A largely hydrophobic patch of helices, bordered by charged residues and an exposed strand edge, is the surface this binder covers. It belongs to a polymerase beta nucleotidyltransferase domain-containing protein from Candidatus Oleimmundimicrobium sp. The 79-residue minibinder meets it with three helices and a short strand. All structures and binding outcomes here are computed from models, and none is measured.

Target sequence: MREVATRSGQPIRAAQRELARLEAAGLLSHTIDGNRKYYQINKNCPIFPELKAIFLKTFALGDTLRQHLSQVEKDIVVAFIYGSYAKAQEAATSDIDLFVVGDITASELSKALSPAKEVLGREINAVAMPPRELRAKVKAQNHFVLTILSEPKVFLIGNDDDLKAITG

Starting binder sequence: SLLDYYRSVAEDFVRGAKSEEEASMIRFGYRTFLNLARQFTSDDMSDEEKERVIARGGAIFVLFLLLLNEEATIPIEIQ

The binder's Ile74, in the strand, forms a backbone hydrogen bond with the target's Tyr39. What is the predicted binding outcome of I74L?

No meaningful shift, so the starting design stays. Leu74 keeps the bond, while the binder's Leu2 and Ile76 lose some packing. The two isomers probably serve equally because the strands pair through their backbones.

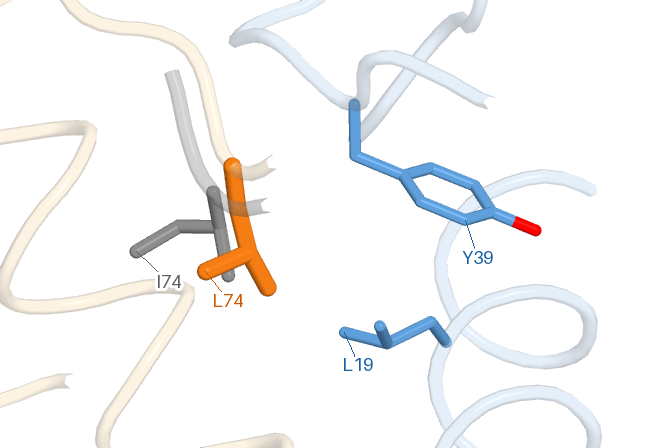
I74L is shown with the old side chain in gray, the new one in orange and the target's Leu19 and Tyr39 in blue. These views use one predicted model apiece and draw its polar contacts as dashes; the text counts only contacts that most of the models share.

The binder's Phe64, in helix 3, rests against the target's Phe55 and Phe59, and its Ile74 pairs with the target's Tyr39. Does the variant with F64Y and I74W weaken or strengthen the modelled association?

It weakens it, and both edits are dropped. Tyr64 meets the same rings, and Trp74 keeps the pairing while reaching the target's Val4. A hydroxyl may be costly in an oily patch, or tryptophan may be too bulky, but the effects cannot be separated.

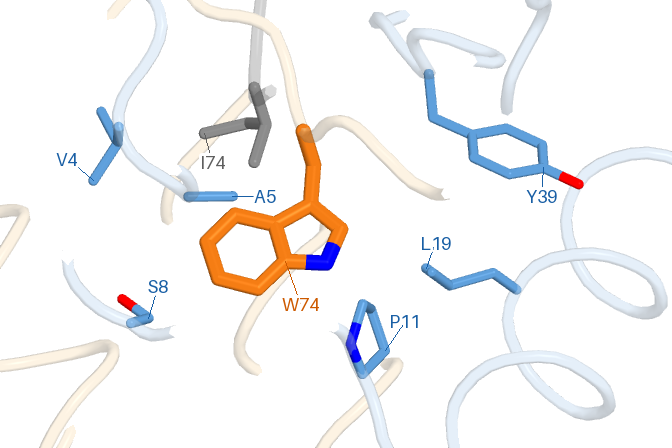
I74W is shown with the target's Val4, Pro11, Leu19 and Tyr39.

In helix 2, the binder's Phe28 lies against the target's Gly62, Asp63 and Leu156, while its Ile74 holds the strand pairing. Is F28R with I74F predicted to improve on the best design so far?

No, it is roughly equal, and neither edit is kept. Arg28 forms a salt bridge with the target's Asp63 but leaves Gly62 and Leu156, and Phe74 gains the target's Val4 and Leu19. The new contacts may simply offset the lost ones.

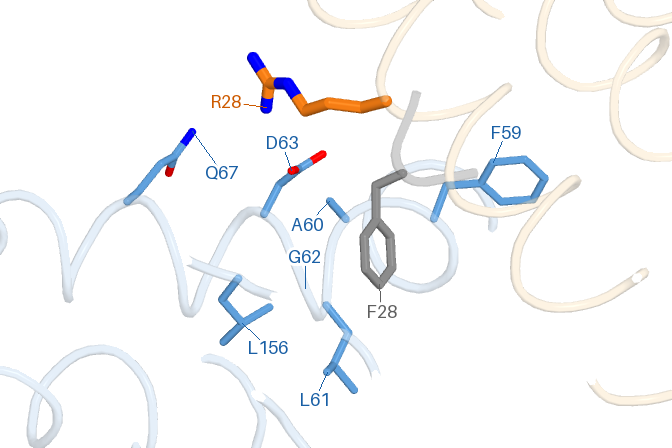
F28R is shown with the target's Phe59, Gly62, Asp63 and Leu156.

In the loop before the binder's strand, Glu70 leans on the target's Phe48 and Glu71 grazes the target's Lys43. What is the expected binding consequence of E70Y with E71Q?

Decline. Tyr70 only brushes the target's Ile41 and Phe48, Gln71 hardly reaches its Met1, and the binder's Glu77 loses a salt bridge to the target's Arg36. Removing both acids near the target's lysines may be the cost. Both edits are discarded.

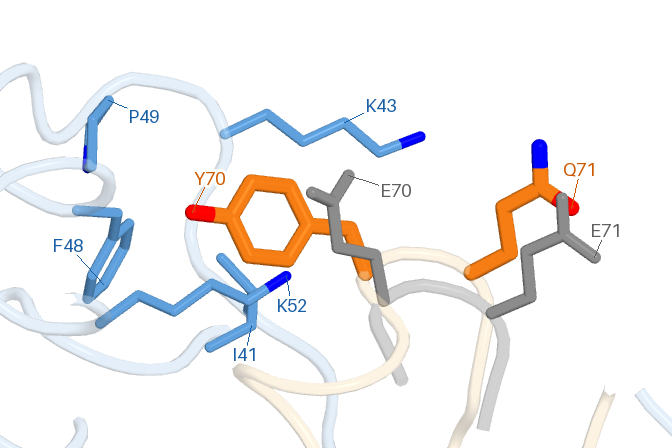
E70Y and E71Q are shown with the target's Ile41, Lys43, Phe48 and Lys52.

E70K reverses the charge of the binder's Glu70, which sits against the target's Phe48. What verdict does it earn for binding?

Neutral; predicted binding is flat, and glutamate stays. Lys70 settles against the target's Ile41 instead, which suggests that a negative charge at this position is dispensable in this design.

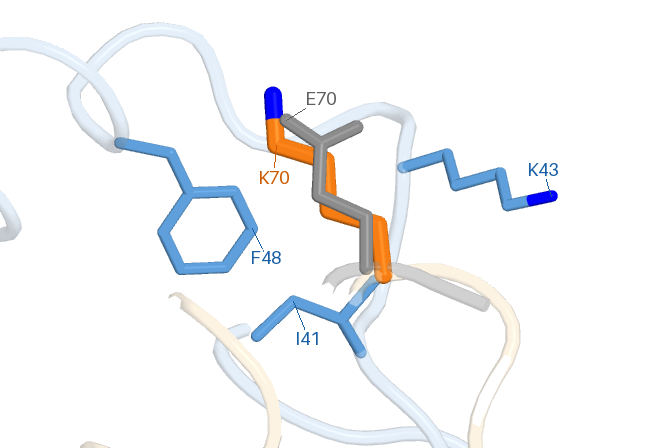
E70K is shown with the target's Ile41, Lys43 and Phe48.

The binder's Leu66, in helix 3, fits against the target's Gln40 and Ile41. What is the computed binding outcome of L66Y?

A reduction, so leucine remains. Tyr66 keeps those neighbours, adds the target's Leu28 and Tyr39, and hydrogen-bonds to the latter's backbone. However, the binder's Leu67 loses the target's Ile41, so the larger ring may win its contacts at the expense of the surrounding fit.

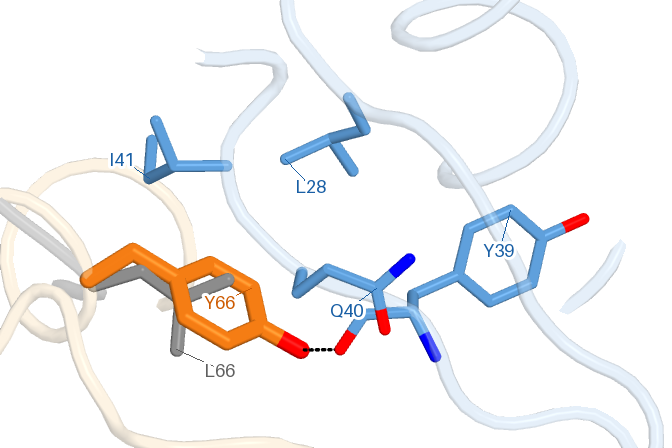
L66Y is shown with the target's Leu28, Tyr39, Gln40 and Ile41.

A turn earlier in that helix, the binder's Val62 touches the target's Leu19. Does V62I weaken or strengthen the predicted association?

It does neither and is set aside. Ile62 meets the same leucine, and the extra carbon apparently finds nothing useful to fill.

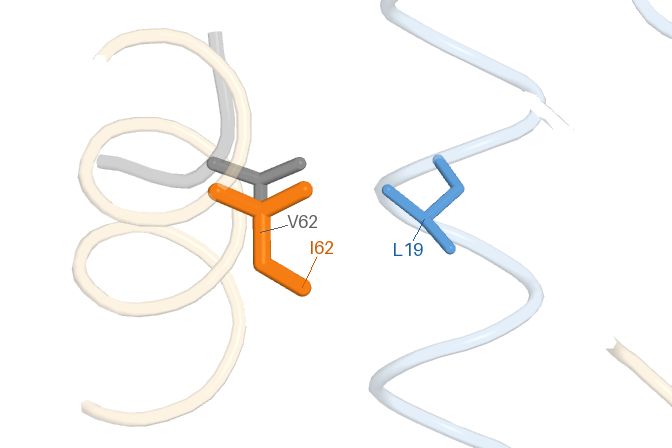
V62I is shown with the target's Leu19.

The binder's loop residue Glu71 skims the target's Lys43, and its Ile74 pairs with the target's Tyr39. Is E71D with I74V predicted to improve on the best design so far?

Yes, by a wide margin, and both edits are carried forward. Asp71 has no persistent contact, and Val74 keeps the pairing. In helix 2, the binder's Ser24 gains a hydrogen bond to the target's Gln67, and the binder's Asn35 meets the target's Asn159. Valine suits strands and aspartate suits turns, so the binder may seat better, but the local contacts do not explain the gain and neither edit can claim it alone.

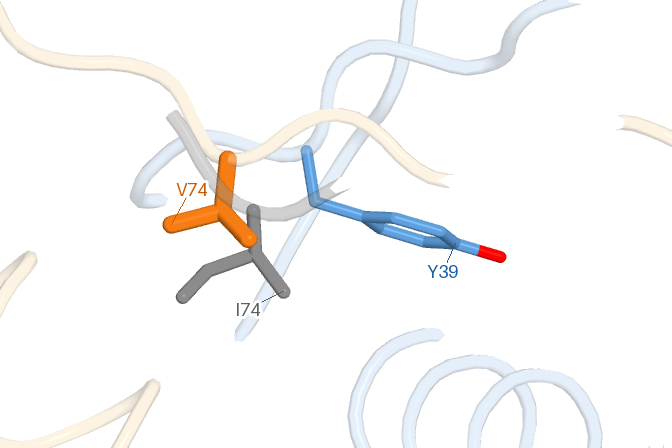
I74V is shown with the target's Tyr39.

The binder's Gly16, in helix 1, makes no lasting contact with the target. What verdict describes the predicted binding consequence of G16A?

None. Ala16 also stays clear of the target, and any help alanine gives the helix does not seem to reach the interface. Glycine is retained.

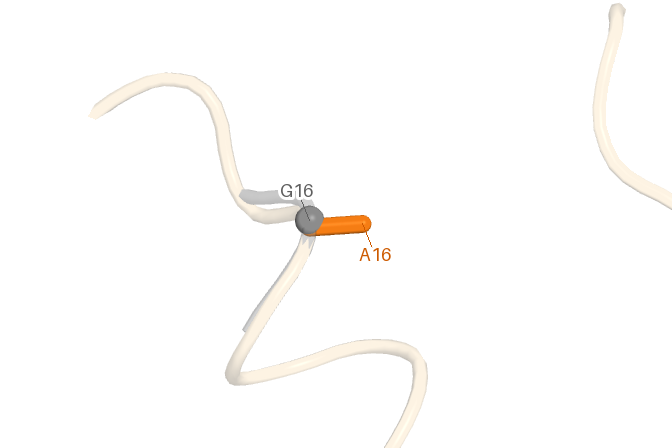
G16A is shown with no target residue near enough to draw.

The binder's Val62 still touches the target's Leu19 in the design carrying E71D and I74V. What verdict does V62I earn in this setting?

Neutral; computed binding is again flat, and valine stays. Ile62 keeps the same partner, so this site appears to accept either branched side chain.

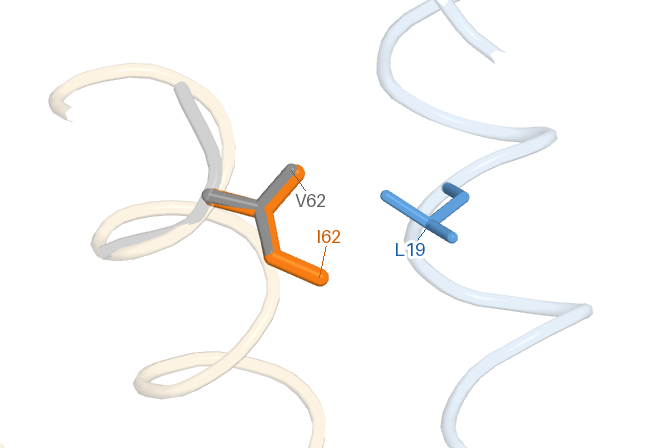
V62I is shown beside the target's Leu19.

The binder's Asn35, in helix 2, lies against the target's Phe155 and Asn159. What is the expected binding outcome of N35R?

A reduction, and the edit is dropped. Arg35 moves to the target's Tyr85 and Val154, hydrogen-bonding to the tyrosine. The binder's Ser24 and Gln39 lose their bonds to the target's Gln67 and Lys153, respectively, so the long side chain probably disturbs how helix 2 sits.

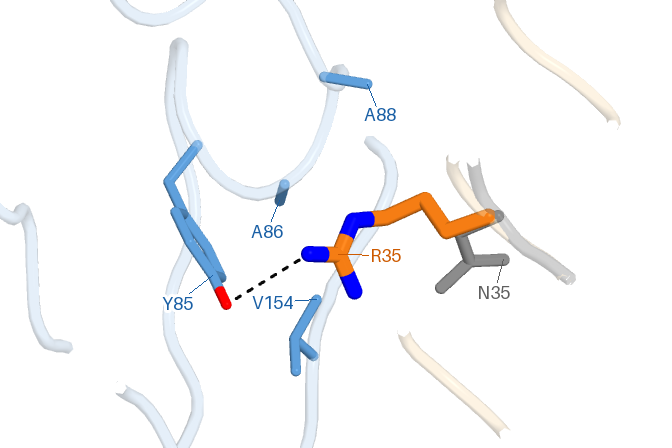
N35R is shown with the target's Tyr85 and Val154, the old binder laid onto the new pose.

In helix 1, the binder's Leu2 covers the target's Pro11 and Ala15. Does L2V weaken or strengthen the modelled association?

It does neither, so leucine stays. Val2 reaches only the proline, but the binder's Tyr6 picks up the alanine, which may compensate.

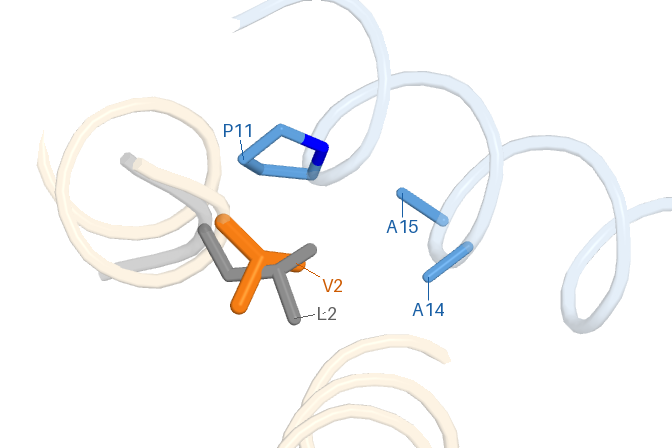
L2V is shown with the target's Pro11, Ala14 and Ala15.

The binder's Met25, in helix 2, touches the target's Ala60. Its Arg56, in helix 3, forms a salt bridge with the target's Glu18, close to the like charge of the target's Arg21. Is M25R with R56Y predicted to improve on the best design so far?

No, it is a large step backward, and neither edit is kept. Arg25 forms a salt bridge with the target's Asp63, while the binder's Ser24 loses its bonds to the target's Asp63 and Gln67. Tyr56 still touches the target's Glu18 but cannot pair with its charge. Either disruption, or both, could be responsible.

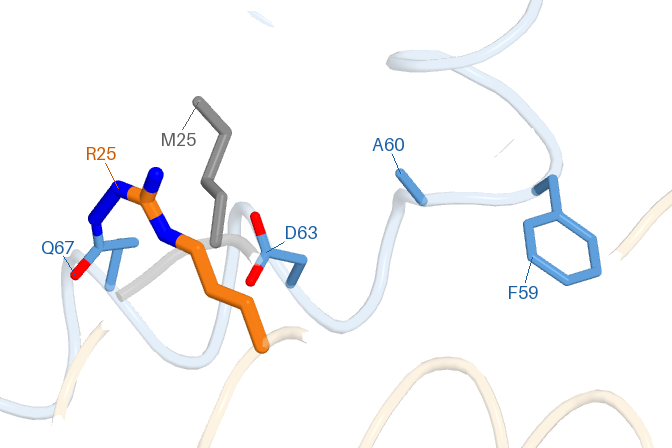
M25R is shown with the target's Phe59, Ala60, Asp63 and Gln67.

The binder's Leu2 covers the target's Pro11 and Ala15, and its Phe28 now sits among the target's Phe59, Gly62, Asp63 and Leu156. What is the computed binding consequence of L2K with F28A?

Decline. Lys2 only grazes the target's Pro11, Ala28 scarcely reaches its Phe59, and the binder shifts position. Lost hydrophobic packing is a likely cause, though each edit's share is unknown. Both are discarded.

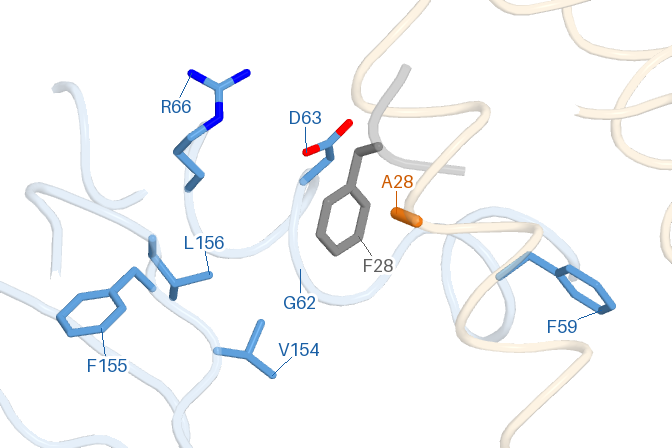
F28A is shown with the target's Phe59, Gly62, Asp63 and Leu156.

The binder's Leu36, in helix 2, makes only glancing contact with the target's Lys153. What verdict does L36Q earn for binding?

Favourable; predicted binding rises sharply, and the edit is carried forward. Gln36 has no stable target contact, but the binder's Leu63 and Phe64 gain packing against the target's Phe55 and Leu56, respectively. A polar residue may suit this peripheral site and let the helices settle, although the contacts do not fully explain so large a gain.

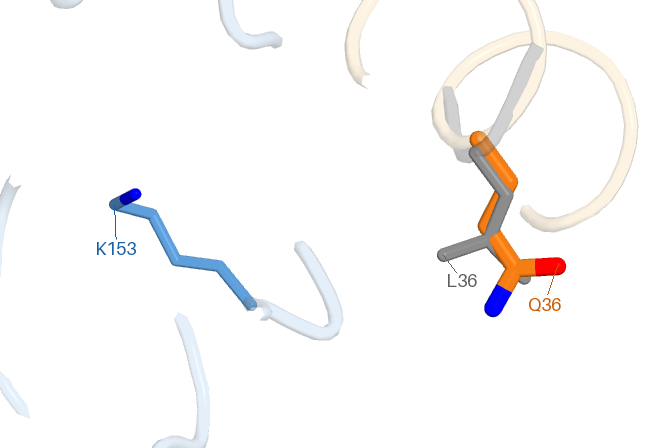
L36Q is shown with the target's Lys153.

The binder's Gln39, in helix 2, rests on the target's Lys153 and hydrogen-bonds to its backbone. What is the predicted binding outcome of Q39F?

A reduction, so glutamine remains. Phe39 lies against the target's Ser150, Glu151 and Pro152 instead. Packing on this fairly polar stretch probably cannot repay the lost hydrogen bond.

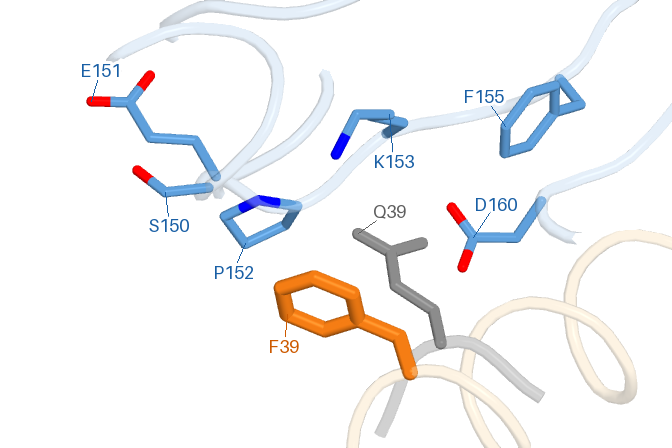
Q39F is shown with the target's Ser150, Glu151, Pro152 and Lys153.

The binder's Gln36 has no regular target partner, and its Val74 pairs with the target's Tyr39. Does restoring the starting residues with Q36L and V74I weaken or strengthen the modelled association?

It weakens it greatly, and both edits are rejected. Leu36 brushes the target's Phe59, which the binder's Phe28 no longer contacts, and Ile74 keeps the pairing. The result fits the benefit of L36Q alone but leaves the separate role of position 74 unresolved.

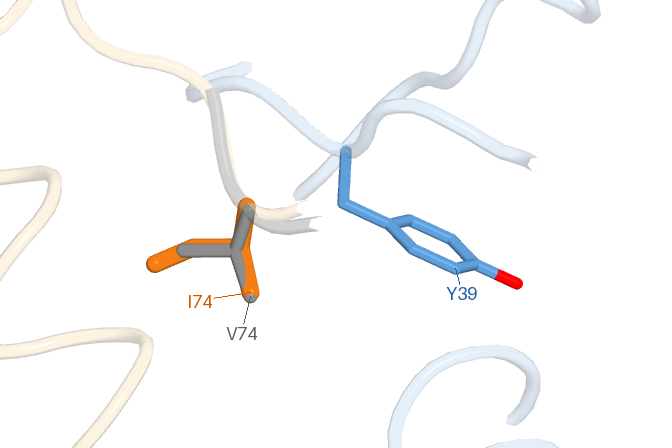
V74I is shown with the target's Tyr39, the old binder laid onto the new pose.

The best design overall carries L36Q, E71D and I74V. It is predicted to bind far better than the start, and its interface is modelled with confidence.

Final binder sequence: SLLDYYRSVAEDFVRGAKSEEEASMIRFGYRTFLNQARQFTSDDMSDEEKERVIARGGAIFVLFLLLLNEDATVPIEIQ

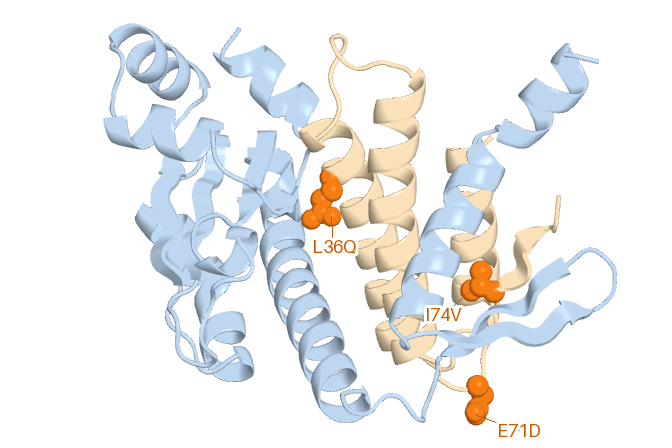
The final complex is shown with the target in pale blue, the binder in pale orange and the side chains that differ from the start as orange spheres.

The predictions favor a binder with a hydrophobic face on helix 3. Ile60, Leu63, Phe64 and Leu67 gather around the target's Phe55, with valine or isoleucine at 62 and leucine rather than tyrosine at 66. Binder positions 74, 76 and 78 pair through their backbones with the target's Tyr39, Lys37 and Asn35. The favored combination there is a compact Val74 with Asp71, and in the final model the binder's Glu70 and Asp71 form salt bridges with the target's Lys52 and Lys43.

On helix 2, the predictions favor Ser24 and Gln39 for hydrogen bonds, asparagine over arginine at 35, and glutamine over leucine at 36. Position 28 appears to want a large side chain, though it is tested only in paired edits. The combinations to avoid are M25R with R56Y, L2K with F28A, F64Y with I74W, and E70Y with E71Q. Against this target, larger side chains that reach new partners bring no predicted gain, and they often displace contacts already in place.